Interviewer: The target is an NAD(P)H-dependent FMN reductase from the Terrabacteria group.

Target sequence: MTEADRRPLLQIIVASTRPGRVGEPIARWFAEYAREHDAFEVEIVDLADVDLPMFAEPEHPRLGRYTLDSTKAFSATVARADAFAIVHPEYNHSYNAALKNALDHLNQEWAGKPVALLGYGGVAAGARATEALLPVLLALRMVPVPATVPIPFAAQKVSGEGEARTFTPAPETEAGAKAALDGIAGWLSTLGLRGHR

Starting minibinder sequence: SDEEVDRILRNPEEFERFLERFFEAVVEASGGDPEFAREFVELIARRGRRLSRSGNLEEYAEYVELVVDQVEFFREMARR

A model of the two together, with the target as the first chain:
């Protein structure tokens, strides 16, 4: 298979790290949905597993001069992606600290790549967190896909226990997910990102 | 550029003219997809208009700087 034949790599970031987070079953559902979309190779990047330390690089990430093994490993992981989707909660009217820390760790690895936002929560569906992310993503030169995927009342849509938990999307959530994936695919194909990743 | 940012900050109509140039840059970067460009620019514009109306001039100025930088980045991407 030539490089031109490879499907772009979509990384789905699970932003919440706390035990019992519903973002994990949501991300598993979205990963399967994205694989069925058939435009992407799909990988879950679970920040609970990545386990980044609080950002402590001595130089600004824009320079690409990382010193810590954890940063270098995360850089190598993120650099492989062609696109991102972030499954994120709303904590205290904003997005969660683990997500900000991950975004702050790197710079050029994010640049030019489309990112879809799947915000979840109660009635607000994580909307304030989604809004607060916009300037952060722009500062990293990412391309926020306009078709967001708000997931209201997310906890009520997760059933089962432990690792067997499943998320059951509403029809609107599935429609949003399709639109977000179409937006990512369209951005990648029309830019002619012709193997220069 | 600093000049473009200054122009926008002096006159709200310049933000709307800038959004037209932004739209053109996004269409070019996306390979001629005006629907995506319209939606993307509206996403960006919504926040900018809200900040402009809020009276928080420092936050508005910082946002305008981010958006102007994004346009230049898209123009660079389109030239590839």
């Amino acid at each position: 298979m030539t490089e031109a034949d490879r499907r772009p790599l979509l990384q789905i970031i699970v932003a919440s790290t706390r035990p019992g987070r519903v973002g994990e079953p949501i991300a598993r559902w979205f990963a399967e949905y994205a694989r069925e979309h058939d435009a992407f190779e799909v990988e879950i990047v679970d920040l609970a597993d990545v386990d980044l330390p609080m950002f402590a690089e001595p130089e600004h990430p824009r320079l690409g001069r990382y010193t810590l093994d954890s940063t270098k490993a995360f850089s190598a992981t993120v650099a492989r992606a062609d696109a991102f989707a972030i499954v994120h909660p709303e904590y205290n009217h904003s997005y969660n600290a683990a997500l900000k820390n991950a975004l702050d760790h790197l710079n050029q690895e994010w640049a030019g790549k489309p990112v879809a936002l799947l915000g979840y929560g109660g009635v607000a569906a994580g909307a304030r967190a989604t809004e607060a992310l916009l300037p952060v993503l722009l500062a990293l030169r990412m391309v926020p896909v306009p078709a967001t995927v708000p997931i209201p009342f997310a906890a009520q849509k997760v059933s089962g226990e432990g690792e067997a938990r499943t998320f059951t999307p509403a029809p609107e959530t599935e429609a949003g997910a399709k639109a977000a994936l179409d937006g990512i695919a369209g951005w990648l194909s029309t830019l002619g990102l012709r193997g220069h990743r | 550029s600093d000049e473009e940012v200054d122009r926008i900050l002096r006159n709200p109509e310049e933000f709307e003219r800038f959004l037209e140039r932004f739209f053109e840059a996004v269409v070019e970067a996306s390979g001629g997809d005006p629907e995506f460009a319209r939606e993307f620019v509206e996403l960006i514009a919504r926040r900018g208009r809200r900040l402009s109306r809020s009276g928080n001039l420092e936050e508005y100025a910082e946002y305008v700087e981010l958006v102007v930088d994004q346009v230049e980045f898209f123009r660079e991407m389109a030239r590839r």

Designer: All structures and binding changes here are computed predictions, not measurements.

Interviewer: The first design combines Phe40→Ala and Leu66→Gly. Binder Phe40, in helix 3, rests against target Val143, Pro144 and Pro146, while Leu66, in helix 4, meets target Pro135 and Ala139. Would the pair strengthen the predicted grip?

Designer: No, it weakens the predicted grip sharply, and the binder cannot be placed reliably. Both substitutions remove hydrophobic bulk, and glycine may also loosen the helix, but their effects cannot be separated.

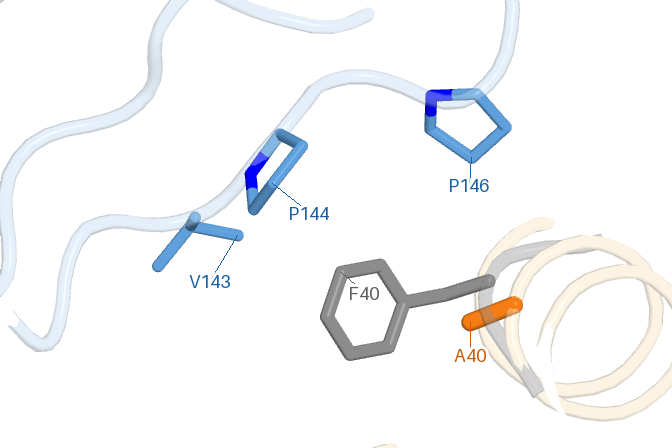
Phe40→Ala overlaid on the earlier pose, with the old side chain in gray, the new one in orange, and target Val143, Pro144 and Pro146 in blue. These views use one predicted model apiece and draw its polar contacts as dashes; a bond that most other predictions lack is treated as absent in the text.

Interviewer: Binder Met77, in helix 4, touches target Gly112 and Leu191. What does Met77→Ala do to binding?

Designer: It weakens predicted binding. Alanine makes no lasting contact, which suggests that methionine's length is needed to reach this patch.

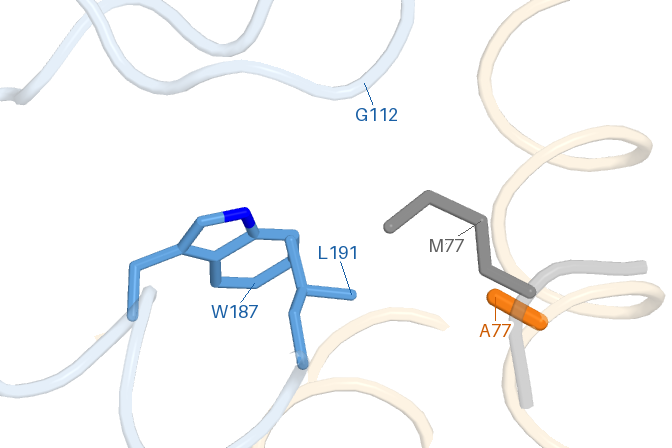
Met77→Ala beside target Gly112, Trp187 and Leu191.

Interviewer: One turn earlier, binder Phe73 lies against target Ala111, Gly112 and Arg141. Does Phe73→Ser reduce affinity?

Designer: Yes, predicted affinity drops steeply. Serine only grazes target Arg141, and a new contact between binder Gln70 and target Leu138 does not compensate. A small polar group probably cannot cover the surface that the ring does.

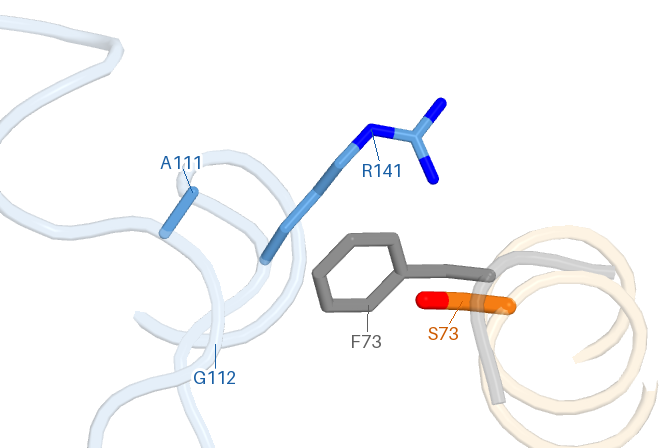
Phe73→Ser beside target Ala111, Gly112 and Arg141.

Interviewer: In binder helix 3, Leu43 touches target Leu134, and Arg50 forms a salt bridge with target Glu131. Is Leu43→Ala with Arg50→Asp worth synthesizing for tighter binding?

Designer: No, it is predicted to bind far worse, with no dependable bound arrangement. Aspartate may be repelled by the target's glutamate, and alanine offers less hydrophobic surface. Either or both could be responsible.

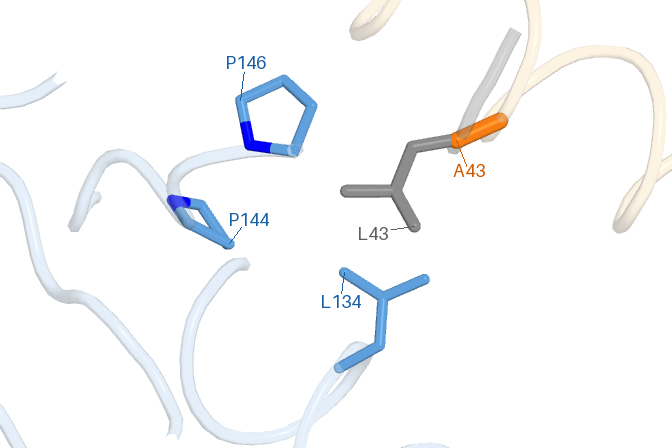
Leu43→Ala overlaid on the earlier pose, with target Leu134, Pro144 and Pro146.

Interviewer: Binder Arg47, in helix 3, forms a salt bridge with target Glu131, hydrogen-bonds to its backbone, and touches target Leu134 and Pro135. Binder Asp69, in helix 4, pairs with target Arg141. Is binding worse or better with Arg47→His and Asp69→Glu?

Designer: Worse, by prediction. Histidine still hydrogen-bonds to target Glu131 and lies against it and Leu134, but both positions lose their salt bridges, and binder Glu69 has no stable partner. Since glutamate keeps the charge, geometry seems to matter too, though neither substitution is isolated.

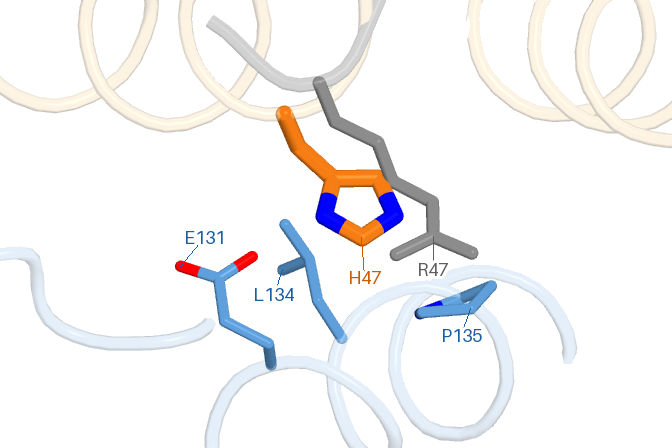
Arg47→His beside target Glu131, Leu134 and Pro135.

Interviewer: Binder Ser30, in helix 2, touches target Trp187 and makes a backbone hydrogen bond to target Thr190. Can you tell me whether binding gets worse or better with Ser30→Gln plus Phe40→Ala, which again takes the ring away from target Val143, Pro144 and Pro146?

Designer: Much worse, the predictions say, and the binder's placement is uncertain. Both designs containing Phe40→Ala fare badly, which suggests that the ring matters, but each carries another substitution.

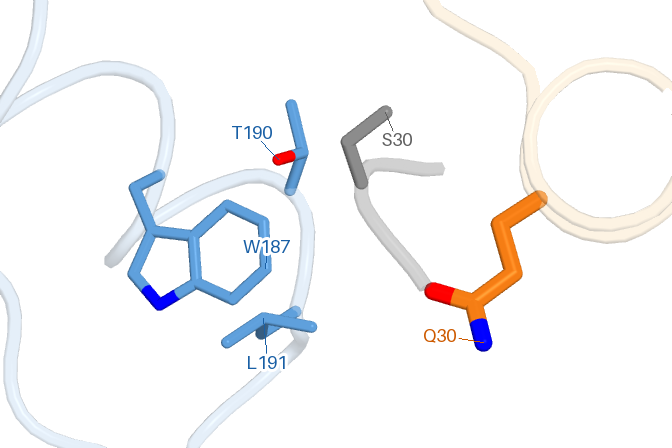
Ser30→Gln overlaid on the earlier pose, with target Trp187, Thr190 and Leu191.

Interviewer: Binder Arg21, in helix 2, has no regular partner on the target, while Leu43 touches target Leu134. Would Arg21→Glu with Leu43→Phe strengthen the grip?

Designer: Yes, it strengthens predicted binding, and this design becomes the current lead. Binder Phe43 reaches target Pro144, Pro146 and Thr148, while Glu21 stays unengaged. Binder Tyr63 also gains target Leu138, and binder Phe36 loses target Pro146. Aromatic rings sit well against prolines, so phenylalanine is a plausible cause, but the charge reversal could contribute.

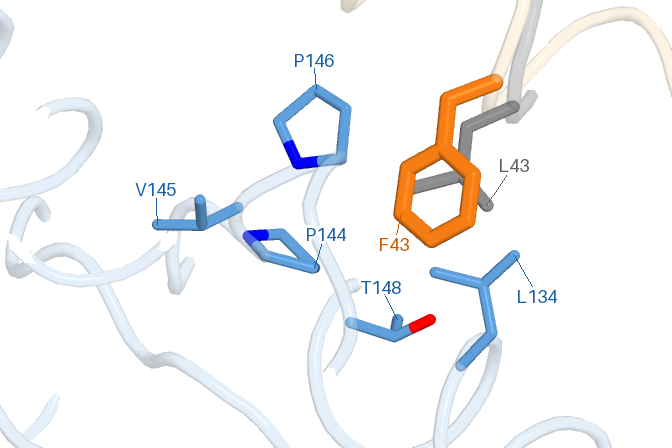
Leu43→Phe beside target Leu134, Pro144, Val145, Pro146 and Thr148.

Interviewer: Binder Val27, in helix 2, makes no sustained contact with the target. What does Val27→Gln do to binding in the current lead?

Designer: Nothing notable; predicted binding holds steady, probably because glutamine does not engage the target either. Valine stays.

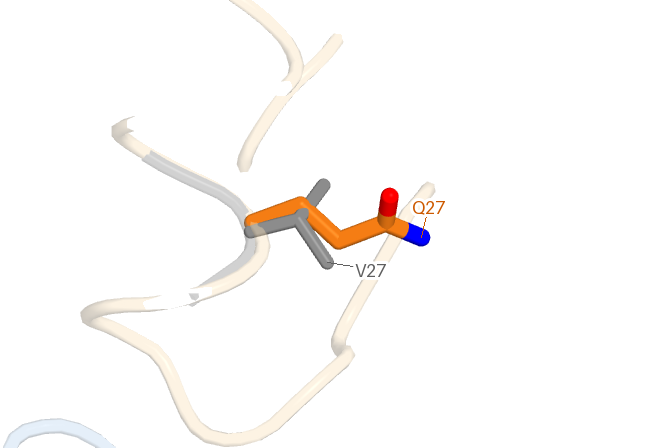
Val27→Gln, with no target residue near enough to draw.

Interviewer: Binder Phe74, in helix 4, sits against target Val143 and Trp187. Does Phe74→Ile reduce affinity?

Designer: No, computed affinity seems steady. Isoleucine loses target Val143 but keeps Trp187, so another sizeable hydrophobic side chain may be enough here. The current lead keeps phenylalanine.

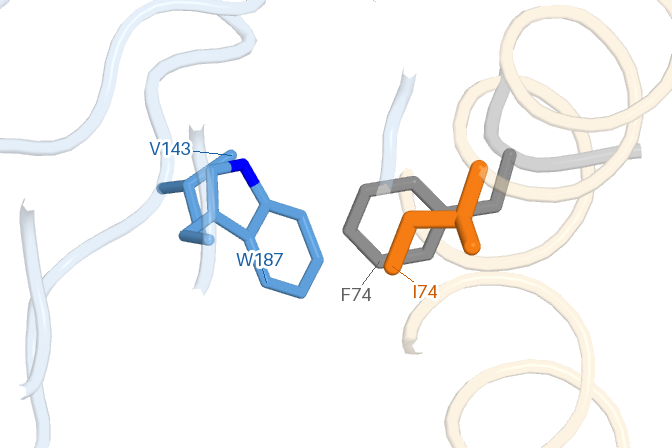
Phe74→Ile beside target Val143 and Trp187.

Interviewer: Binder Gln70, in helix 4, hydrogen-bonds to the backbone of target Met142, and binder Phe73 covers target Ala111, Gly112 and Arg141. Is Gln70→Met with Phe73→Gln worth synthesizing for tighter binding?

Designer: No, it is expected to bind far worse. Binder Met70 touches target Leu138 but loses the hydrogen bond. Binder Gln73 bonds to the backbone of target Arg141 but gives up the ring's packing. Elsewhere, binder Phe36 regains target Pro146, and binder Arg47 loses target Leu134. The polar and hydrophobic roles apparently cannot simply trade places.

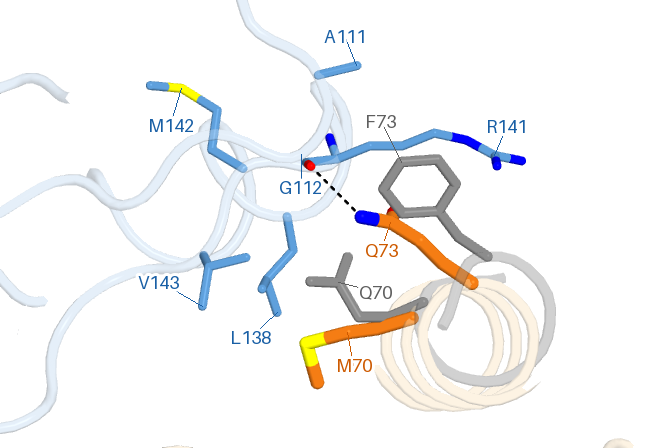
Gln70→Met and Phe73→Gln beside target Ala111, Gly112, Leu138, Arg141, Met142 and Val143.

Interviewer: At that same patch of target Ala111, Gly112 and Arg141, is binding worse or better with Phe73→Trp alone?

Designer: Worse, in the predictions. Tryptophan touches target Gly112, Arg141 and Val143, but binder Asp69 loses its salt bridge to that arginine. The larger ring may disturb the pairing. With serine also faring poorly, phenylalanine looks like the closest fit among those tried.

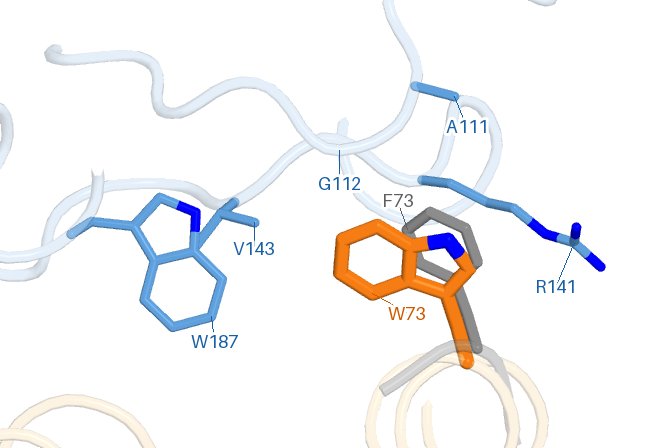
Phe73→Trp beside target Ala111, Gly112, Arg141, Val143 and Trp187.

Interviewer: Binder Leu66 meets Pro135 and Ala139 on a target helix. Can you tell me whether binding gets worse or better with Leu66→Phe?

Designer: Predicted binding gets far worse, and no trustworthy complex emerges to show why. A rigid ring may not fit between the helices. The earlier glycine design hints that too little bulk also hurts, though it changes another position as well.

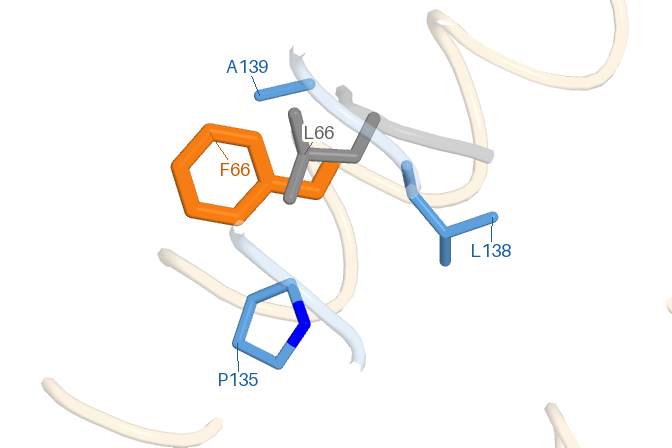
Leu66→Phe beside target Pro135, Leu138 and Ala139.

Interviewer: In binder helix 3, Phe36 touches target Trp187, while Arg47 bonds to target Glu131 and lies along Leu134 and Pro135. Would Phe36→Ser with Arg47→Glu strengthen the grip?

Designer: No, the modelled grip is much weaker, and the binder finds no convincing position. Likely causes are the lost aromatic contact and a negative charge facing target Glu131, in unknown proportions.

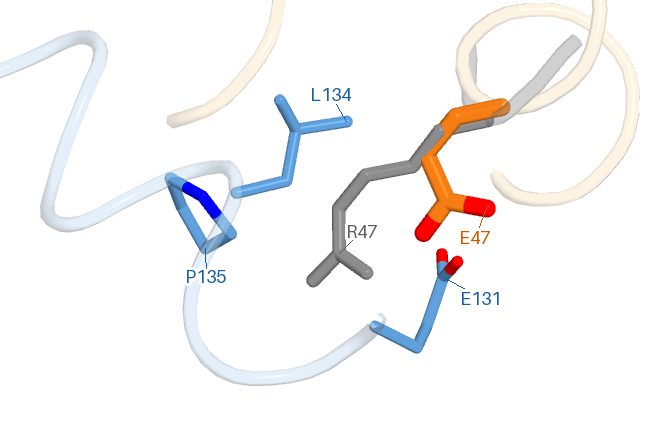
Arg47→Glu overlaid on the earlier pose, with target Glu131, Leu134 and Pro135.

Interviewer: Binder Phe40 still rests on the target loop at Val143, Pro144 and Pro146. What does Phe40→Tyr do to binding?

Designer: It strengthens predicted binding and joins the current lead. Tyrosine keeps the same partners, while binder Glu76 gains a salt bridge to target Arg141 and binder Ile44 loses target Leu134. Keeping the ring presumably preserves the fit, but no hydrogen bond to the target appears for the hydroxyl, so the contacts do not clearly explain the gain.

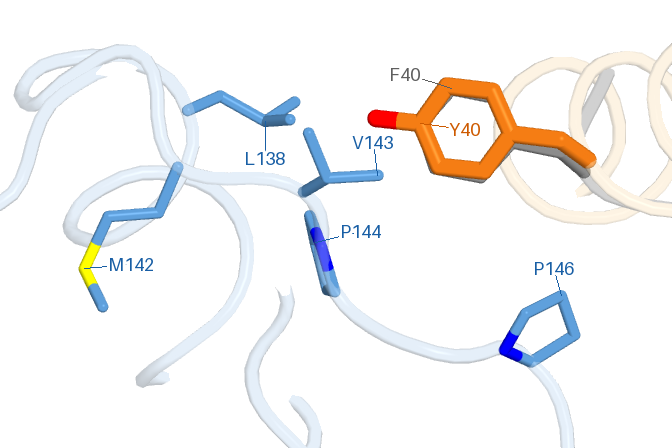
Phe40→Tyr beside target Leu138, Met142, Val143, Pro144 and Pro146.

Interviewer: Binder Ala29, in helix 2, just brushes target Thr190 and Leu191. Does Ala29→Leu reduce affinity?

Designer: No, predicted affinity increases, and the current lead takes this substitution. Leucine settles against both residues, probably filling space that alanine leaves open. Binder Tyr40 trades target Pro144 for Trp187, binder Leu66 gains target Leu138 as binder Gln70 loses it, and binder Glu76 drops its salt bridge.

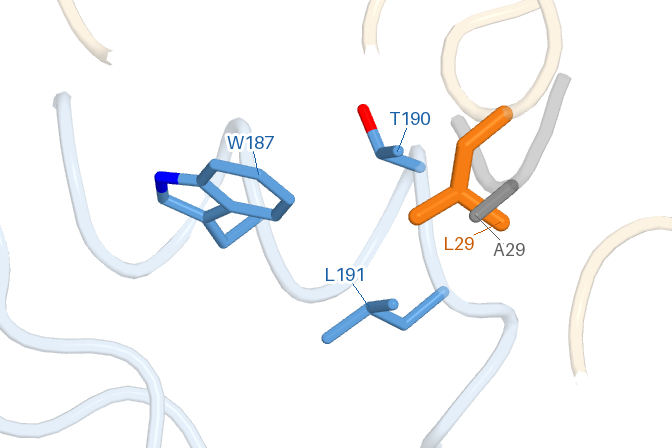
Ala29→Leu beside target Trp187, Thr190 and Leu191.

Interviewer: Binder Ser54, in helix 3, has no persistent contact with the target. Is Ser54→Ala worth synthesizing for tighter binding?

Designer: Probably not; predicted binding looks unchanged. Alanine generally favors helices, but it adds no contact here, and serine stays.

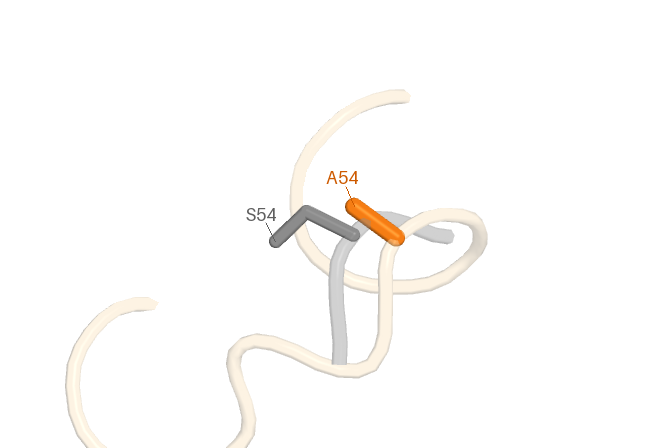
Ser54→Ala, with no target residue close enough to show.

Interviewer: Binder Gln70 still hydrogen-bonds to the backbone of target Met142. Is binding worse or better with Gln70→Val?

Designer: Far worse, as modelled. Valine touches target Leu138 but, like methionine earlier, cannot supply that hydrogen bond, which probably anchors the target loop. Binder Leu29, Phe36 and Leu66 also lose target Thr190, Gly186 and Leu138, respectively.

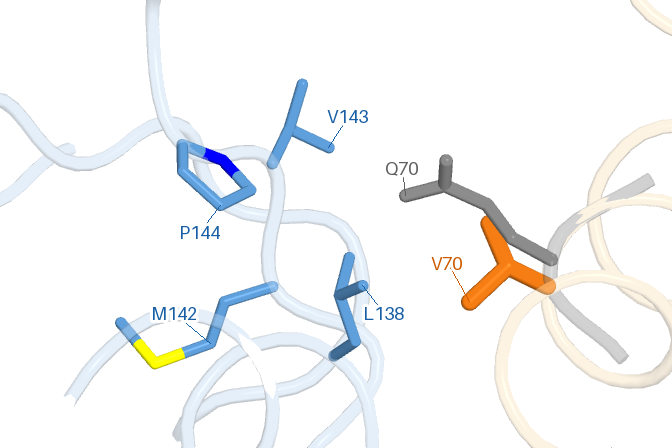
Gln70→Val beside target Leu138, Met142, Val143 and Pro144.

Interviewer: Neither binder Ser54 nor Val67, in helix 4, consistently meets the target. Can you tell me whether binding gets worse or better with Ser54→Ala plus Val67→Leu?

Designer: Most likely neither, going by the predictions. Binder Ala54 remains unengaged and Leu67 only skims target Leu138, apparently too lightly to matter. Neither is carried forward.

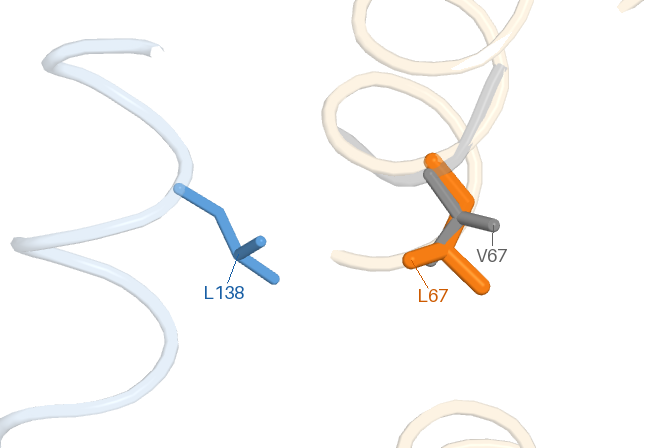
Val67→Leu beside target Leu138.

Interviewer: Which design comes out best overall?

Designer: The one carrying Arg21→Glu, Ala29→Leu, Phe40→Tyr and Leu43→Phe. It is predicted to bind far better than the starting design, with a confidently modelled interface.

Final sequence: SDEEVDRILRNPEEFERFLEEFFEAVVELSGGDPEFAREYVEFIARRGRRLSRSGNLEEYAEYVELVVDQVEFFREMARR

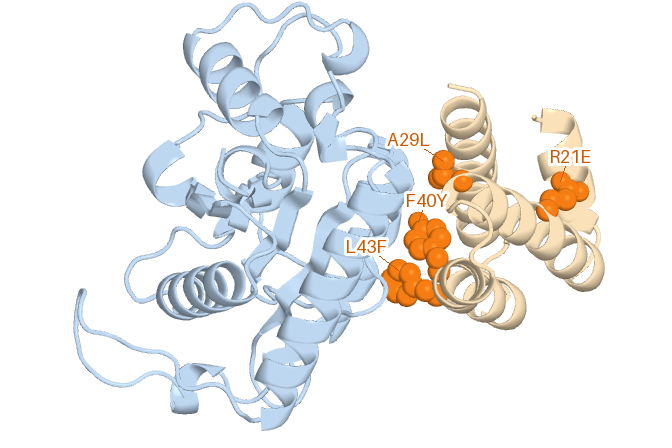
The whole final complex, with the target in pale blue, the binder in pale orange, and side chains that differ from the start as orange spheres.

Interviewer: What does this target want from a binder?

Designer: The predictions favor a closely fitted hydrophobic face on binder helices 3 and 4. Aromatic rings at binder positions 40 and 43 cover the target loop from Val143 to Pro146, with tyrosine preferred at 40. Binder Phe36 and Phe74 meet target Trp187, and isoleucine is tolerated at 74. Leucine suits binder position 66, phenylalanine 73 and methionine 77, while leucine at 29 extends the face to target Thr190 and Leu191.

They also favor keeping the polar partners: binder Gln70 for the backbone of target Met142, binder Arg47 and Arg50 for target Glu131, and binder Asp69 for target Arg141. The evidence for those salt bridges is less direct, since their substitutions all come in pairs.

The predictions argue against small residues at binder positions 73 and 77, and probably 40, against bulkier rings at 66 and 73, and against a hydrophobic replacement at 70. Acidic residues facing target Glu131 also look unfavorable. Substitutions that stay clear of the target, or merely graze it, leave predicted binding about where it is when made without other changes.